The target is BolA from Gammaproteobacteria.

Target sequence: MVTTHDIKQWIETGLSESRVISAEGDGHHFEAVVLCPTFEGQTALTRHRLVYNALGSHMQSDIHALSLKTYTPDEYERG

Starting antibody Fv, numbered sequentially along each chain: VH: QVQLQQSGPRLVRPSQTLSLTCAISGDSINRYGAIWSWIRQSPSRGLEWLGRTIVYMSPGNKYAVSVESRITVNPDTSRNQFTLQLNSVTPEDTALYYCARVGPGLPPPEYFDYWGQGTLVTVSS VL: QSALTQPASVSGSPGQSITISCTGTSSDIGRYDNVHWYQQHPDKAPKVLLYEVSKRLSGVSSRFSGSKSGNTASLTISGLQAEDQADYHCQSIDSSDVFVFGGGTKLTVL

A model of the two together, with the target as the first chain:
Amino acid sequence: MVTTHDIKQWIETGLSESRVISAEGDGHHFEAVVLCPTFEGQTALTRHRLVYNALGSHMQSDIHALSLKTYTPDEYERG
Amino acid sequence: QVQLQQSGPRLVRPSQTLSLTCAISGDSINRYGAIWSWIRQSPSRGLEWLGRTIVYMSPGNKYAVSVESRITVNPDTSRNQFTLQLNSVTPEDTALYYCARVGPGLPPPEYFDYWGQGTLVTVSS
Amino acid sequence: QSALTQPASVSGSPGQSITISCTGTSSDIGRYDNVHWYQQHPDKAPKVLLYEVSKRLSGVSSRFSGSKSGNTASLTISGLQAEDQADYHCQSIDSSDVFVFGGGTKLTVL
Repeated sequence: MVTTHDIKQWIETGLSESRVISAEGDGHHFEAVVLCPTFEGQTALTRHRLVYNALGSHMQSDIHALSLKTYTPDEYERG
Repeated sequence: QVQLQQSGPRLVRPSQTLSLTCAISGDSINRYGAIWSWIRQSPSRGLEWLGRTIVYMSPGNKYAVSVESRITVNPDTSRNQFTLQLNSVTPEDTALYYCARVGPGLPPPEYFDYWGQGTLVTVSS
Repeated sequence: QSALTQPASVSGSPGQSITISCTGTSSDIGRYDNVHWYQQHPDKAPKVLLYEVSKRLSGVSSRFSGSKSGNTASLTISGLQAEDQADYHCQSIDSSDVFVFGGGTKLTVL
């Protein structure tokens, strides 16, 4: 069963310079807040797909619902 | 090799629901990085993106403002297909309807690399 | 609510160069390098030629080139050939994650 710790570790390993500042979930539906400086200048859709790509190699075709909030560090600090 | 095969009726009466199906072979609807969309084409409006589904995303559906009150796109992972439902159609919805994929990749592509064969749907009494 | 504006038609003679424009806003083409170009022959689905302004898909002739300035992207076809006669569409994504297309341009080779 995939845990929130797995989600955090896989994102941070698979997406360079990223930081998962929170992760929640029940084994089926997960939420994560991800910071990455390389999100600058990218749409929310592209940012989310970068995170999903980082997870794809570890999740092996299983269907999981994942909700994301994505920020650059600067965006997060201003909020 | 990815193929998208469309099916559904070609004539729909005004006020009814337009339903189309896109069956996927050579790929999986739940492929990470992929986006599955419906696009229509008419002489007066050209290509018009209607909406998409991303199975593993929450929320995974997004729709064009022009149709968002009437449209549903439903994935069916067991049949490896996705459907379009467009409610309360009018003659303005007459168009050639396509399903299409945005493929995975790094960096993620934002263009449609595979398209269905197209289904000409006429809305008339 | 057409998102991107293209000329309805353009014509040229074999061997000439032509340019098709695609004008958006500061919330799409002006904000991101995410404009893509499709060629569509009669009775066929669109086929992507260029992505991310100027990158060509494998197998696409170097006669097709793209550029962007401000809110306007351009597709240029040099050495025009009869088989280039087709409809051309531009496409982008706006800041609300909506895919948007241009109205299409019919290219006639005379």

All structures and binding effects here are computed, and only experiments could confirm them.

Round 1. Heavy Y56 rests against target Y52 and pairs backbones with target L66, while heavy V102 grazes target R49. What do heavy Y56F and V102W do?

Result: Predicted affinity increases, and this variant becomes the parent. Both new side chains only skim the target. Target R49 trades contacts with heavy G103, P108 and P109 for packing with heavy L106 and a salt bridge with heavy E110, which may explain the gain.

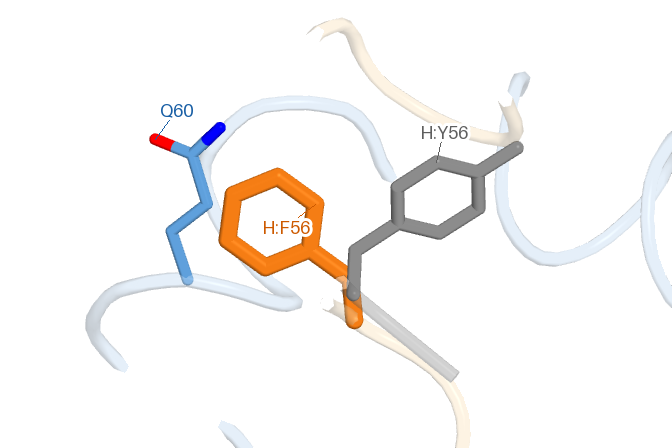
Heavy Y56F near target Q60, with the old binder overlaid on the new pose (old side chain gray, new orange, target blue). In every panel, a dashed line is a polar contact in that particular model; the text follows the consensus of the predictions, so the two can differ.

Round 2. Heavy Y32 covers target Y52, N53, G56 and M59, and heavy I35 lies against target L45 and R49. How do heavy Y32H and I35D fare?

Result: They come out behind in the prediction. The histidine hydrogen-bonds to the backbone of target G56, but the aspartate hardly reaches its neighbors. A charge probably suits nonpolar target L45 poorly.

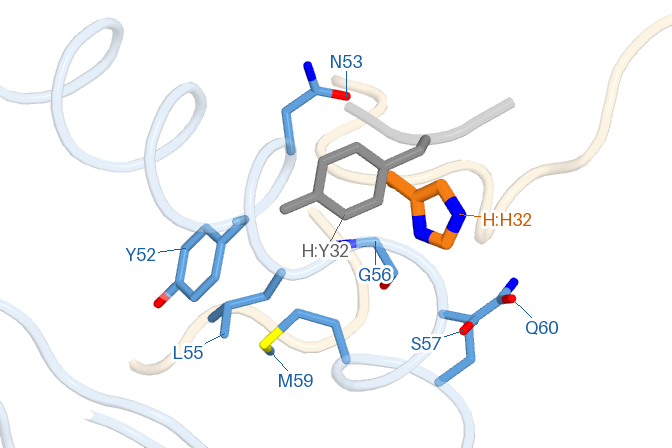
Heavy Y32H with target Y52, G56, S57 and Q60.

Round 3. Beside heavy Y32 and its broad contact, heavy G33 hydrogen-bonds through its backbone to target R49. What follows from heavy Y32G and G33S?

Result: Predicted affinity is about unchanged, so the parent stays. The glycine gives up the ring's packing, while the serine keeps the backbone bond and meets target N53, perhaps compensating.

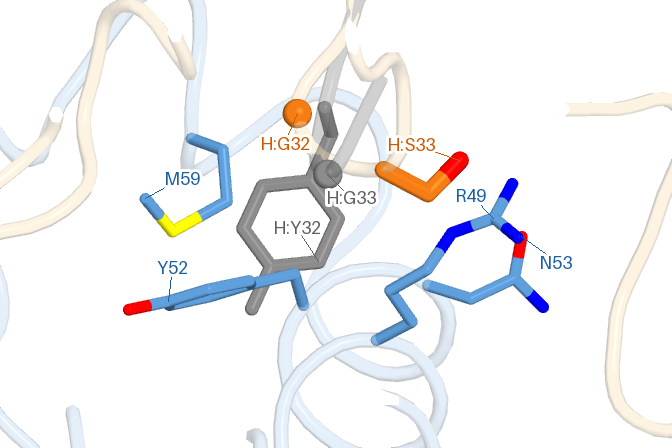
Heavy Y32G and G33S with target R49, Y52, N53 and M59, the old binder overlaid on the new pose.

Round 4. Heavy F56 brushes target M59, and heavy L106 sits against target R49, L50 and N53. What happens with heavy F56Y and L106E?

Result: Predicted affinity decreases sharply, and no reliable pose emerges. Since the starting design accommodates this tyrosine, the likelier cause is exchanging leucine's nonpolar packing for a charge.

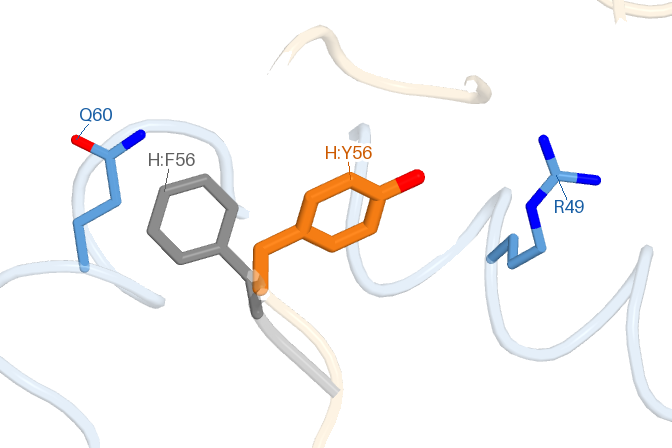
Heavy F56Y with target R49 and Q60, the variant overlaid on the parent's pose.

Round 5. Target R49 engages both the backbone of heavy G33 and the carboxylate of heavy E110. How does the complex respond to heavy G33I and E110R?

Result: The pair is predicted to destabilize it greatly, leaving the binder's placement uncertain. The arginine plausibly repels target R49, though isoleucine's bulk could contribute.

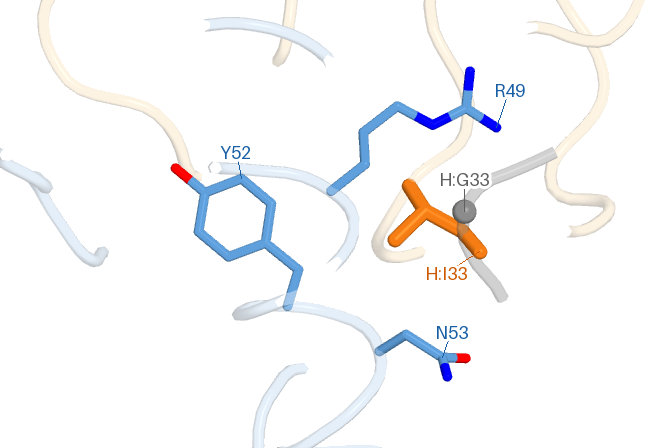
Heavy G33I with target R49, Y52 and N53.

Round 6. Heavy G33 bonds to target R49, and light I93 contacts target T43. What about heavy G33Q with light I93T?

Result: The prediction is roughly a tie, and neither substitution is kept. Both contacts survive, and the glutamine adds a hydrogen bond to target N53. That bond may only repay the cost of shedding water.

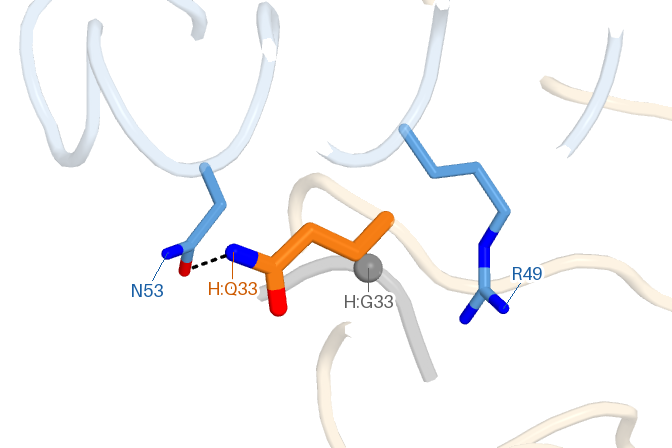
Heavy G33Q with target R49 and N53.

Round 7. Heavy L106 and E110 hold target R49 by packing and charge, respectively. What is the effect of heavy L106T and E110R?

Result: The variant comes out far behind in the prediction, without a dependable pose. Heavy E110R again suggests charge repulsion, although the smaller threonine may also sacrifice packing.

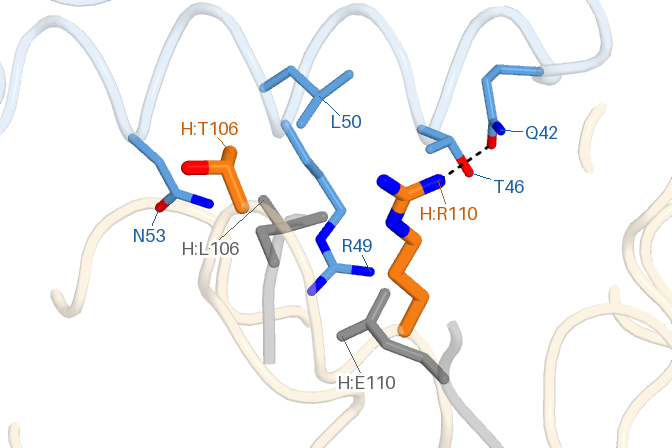
Heavy L106T and E110R with target T46, R49, L50 and N53.

Round 8. Heavy Y32 spans the patch around target G56, while heavy R52 only grazes target L45. Where do heavy Y32F and R52G lead?

Result: Predicted affinity decreases steeply. The phenylalanine contacts target Y52, M59 and Q60, and the glycine has no lasting target contact. These modest changes do not explain so large a loss.

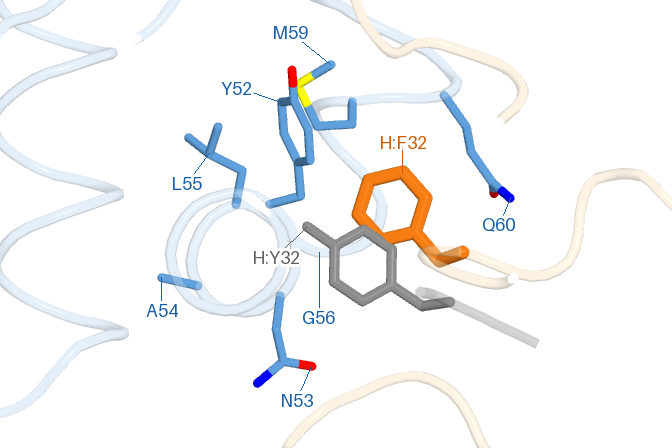
Heavy Y32F with target Y52, G56, M59 and Q60.

Round 9. Heavy M57 touches target L45 and Y52, and heavy L106 touches target R49, L50 and N53. How do heavy M57F and L106P compare?

Result: They are predicted to destabilize the complex. The phenylalanine meets target R49 and Y52, and the proline retains only target R49. Lost packing against the two target leucines may be responsible.

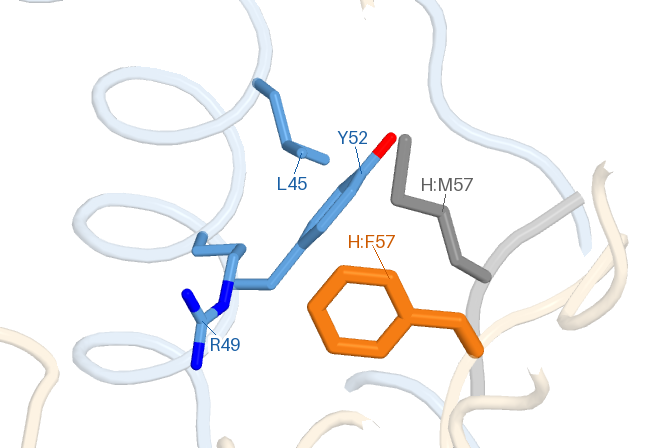
Heavy M57F with target L45, R49 and Y52.

Round 10. Heavy F56 skims target M59, and heavy P59 has no consistent target partner. What comes of heavy F56G and P59G?

Result: Predicted affinity holds about level, and the parent remains. The glycines add no contacts, though heavy R52 and M57 gain packing against target L45 and R49, respectively. The removed side chains apparently contribute little in this pose.

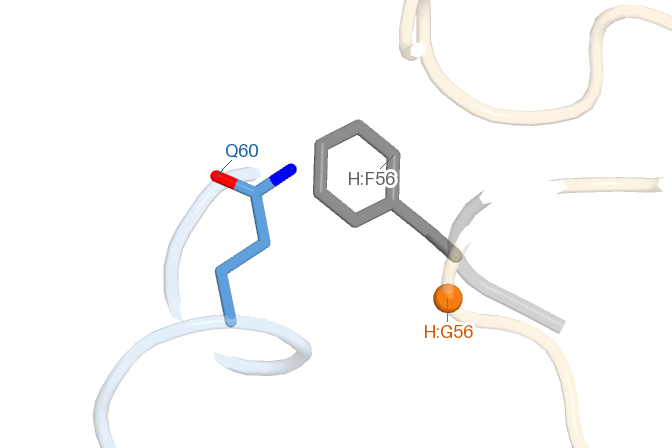
Heavy F56G with target Q60.

Round 11. Heavy Y32 still covers target Y52, N53, G56 and M59, and heavy G33 bonds to target R49. What do heavy Y32V and G33A bring?

Result: The pair comes out ahead in the prediction and is carried forward. The valine settles against target Y52, M59 and Q60, while the alanine keeps the backbone bond and adds packing against target R49. Compact nonpolar groups may fit this helical surface well, but neither substitution can be credited alone.

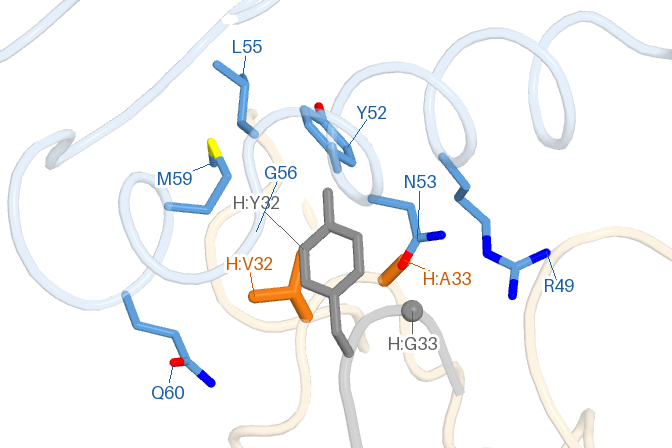
Heavy Y32V and G33A with target R49, Y52, M59 and Q60.

Round 12. Heavy V32 contacts target Y52, M59 and Q60, and heavy L106 contacts target R49, L50 and N53. How do heavy V32T and L106Y perform?

Result: They come out far behind in the prediction. The threonine exchanges target Y52 for G56, and the tyrosine keeps only target N53. Poorer nonpolar packing at either site could account for this.

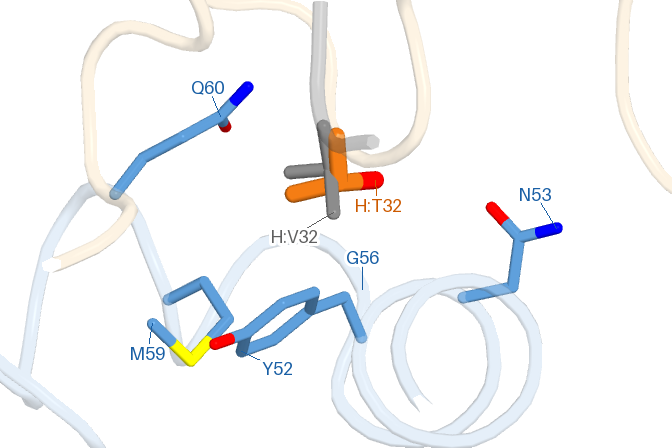
Heavy V32T with target Y52, G56, M59 and Q60.

Round 13. Heavy R31 brushes target Q60, and heavy I35 rests on target L45 and R49. What changes with heavy R31N and I35Y?

Result: Predicted affinity decreases greatly. Both residues keep their partners, so the contacts offer little explanation. Heavy A33 does lose its packing against target R49, hinting that the bulky tyrosine disturbs the local fit.

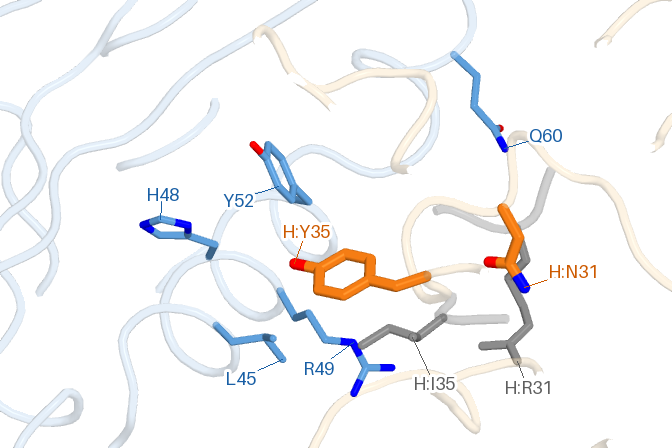
Heavy I35Y and R31N with target L45, R49 and Q60.

Round 14. Heavy F56 now lies against target M59 and Q60, and heavy W102 grazes target R49. What happens when heavy F56Y and W102V restore the starting residues?

Result: The pair is predicted to stabilize the complex and is kept. The tyrosine contacts target Y52 and M59 and pairs backbones with target L66. Target R49 regains its bond to heavy G103 but loses heavy L106 packing and the heavy E110 salt bridge. The recovered backbone bonds may outweigh those losses. Because round 1 favors the opposite exchange, the preference may depend on heavy positions 32 and 33.

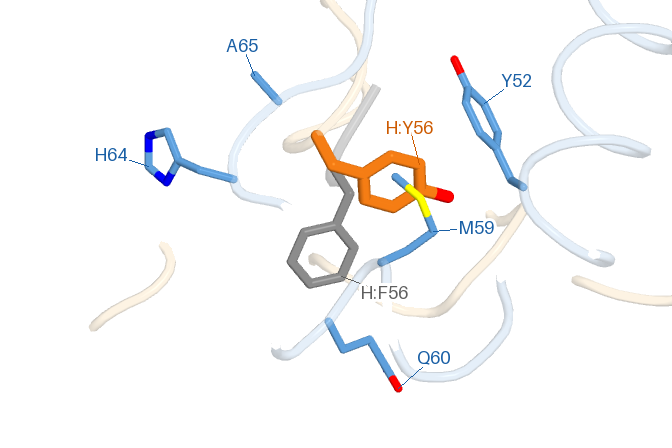
Heavy F56Y with target Y52, M59, Q60, H64 and A65.

Round 15. Heavy Y56 and M57 both touch target Y52, and the former also engages target M59 and L66. What do heavy Y56G and M57I do?

Result: Predicted affinity decreases. The glycine keeps the backbone bond and the isoleucine still meets target Y52, but the ring's packing is gone, as is the bond from heavy G105 to target N53. A ring here probably matters more in this pose than in round 10.

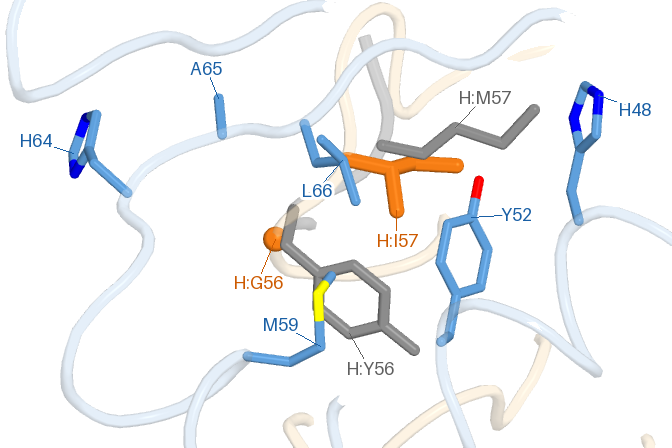
Heavy Y56G and M57I with target H48, Y52, M59 and L66.

The best design overall comes from round 14. It differs from the start only by heavy Y32V and G33A, yet comes out far ahead of it in the prediction.

Final sequence: VH: QVQLQQSGPRLVRPSQTLSLTCAISGDSINRVAAIWSWIRQSPSRGLEWLGRTIVYMSPGNKYAVSVESRITVNPDTSRNQFTLQLNSVTPEDTALYYCARVGPGLPPPEYFDYWGQGTLVTVSS VL: QSALTQPASVSGSPGQSITISCTGTSSDIGRYDNVHWYQQHPDKAPKVLLYEVSKRLSGVSSRFSGSKSGNTASLTISGLQAEDQADYHCQSIDSSDVFVFGGGTKLTVL

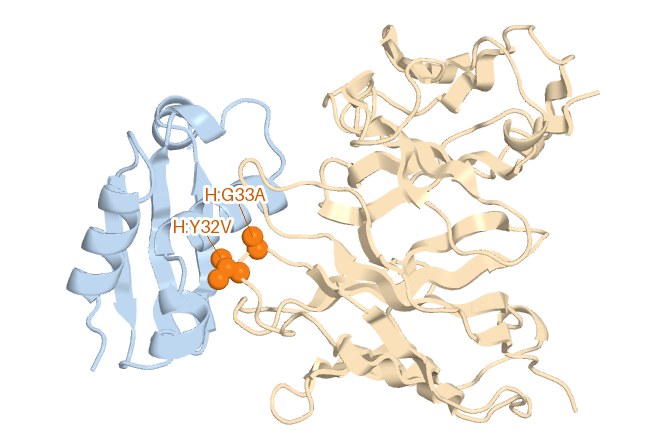
The final complex, with the target pale blue, the binder pale orange and side chains that differ from the start as orange spheres.

The predictions favor a binder that surrounds target R49 with backbone hydrogen bonds, here from heavy A33, G103 and P109, and pairs with the strand at target L66 through heavy Y56 and S58. They favor compact nonpolar residues together at heavy 32 and 33, with heavy V32, Y56 and M57 enclosing target Y52. Target L45 takes hydrophobic packing from heavy I35 and light F99, and its backbone bonds to light D97. Acidic heavy E110 hydrogen-bonds to target T43 and T46.

The predictions disfavor arginine at heavy 110, aspartate or tyrosine at heavy 35, glycine at heavy 52, and every tested replacement of heavy L106. Each of these appears alongside a second substitution, so its individual cost remains an inference.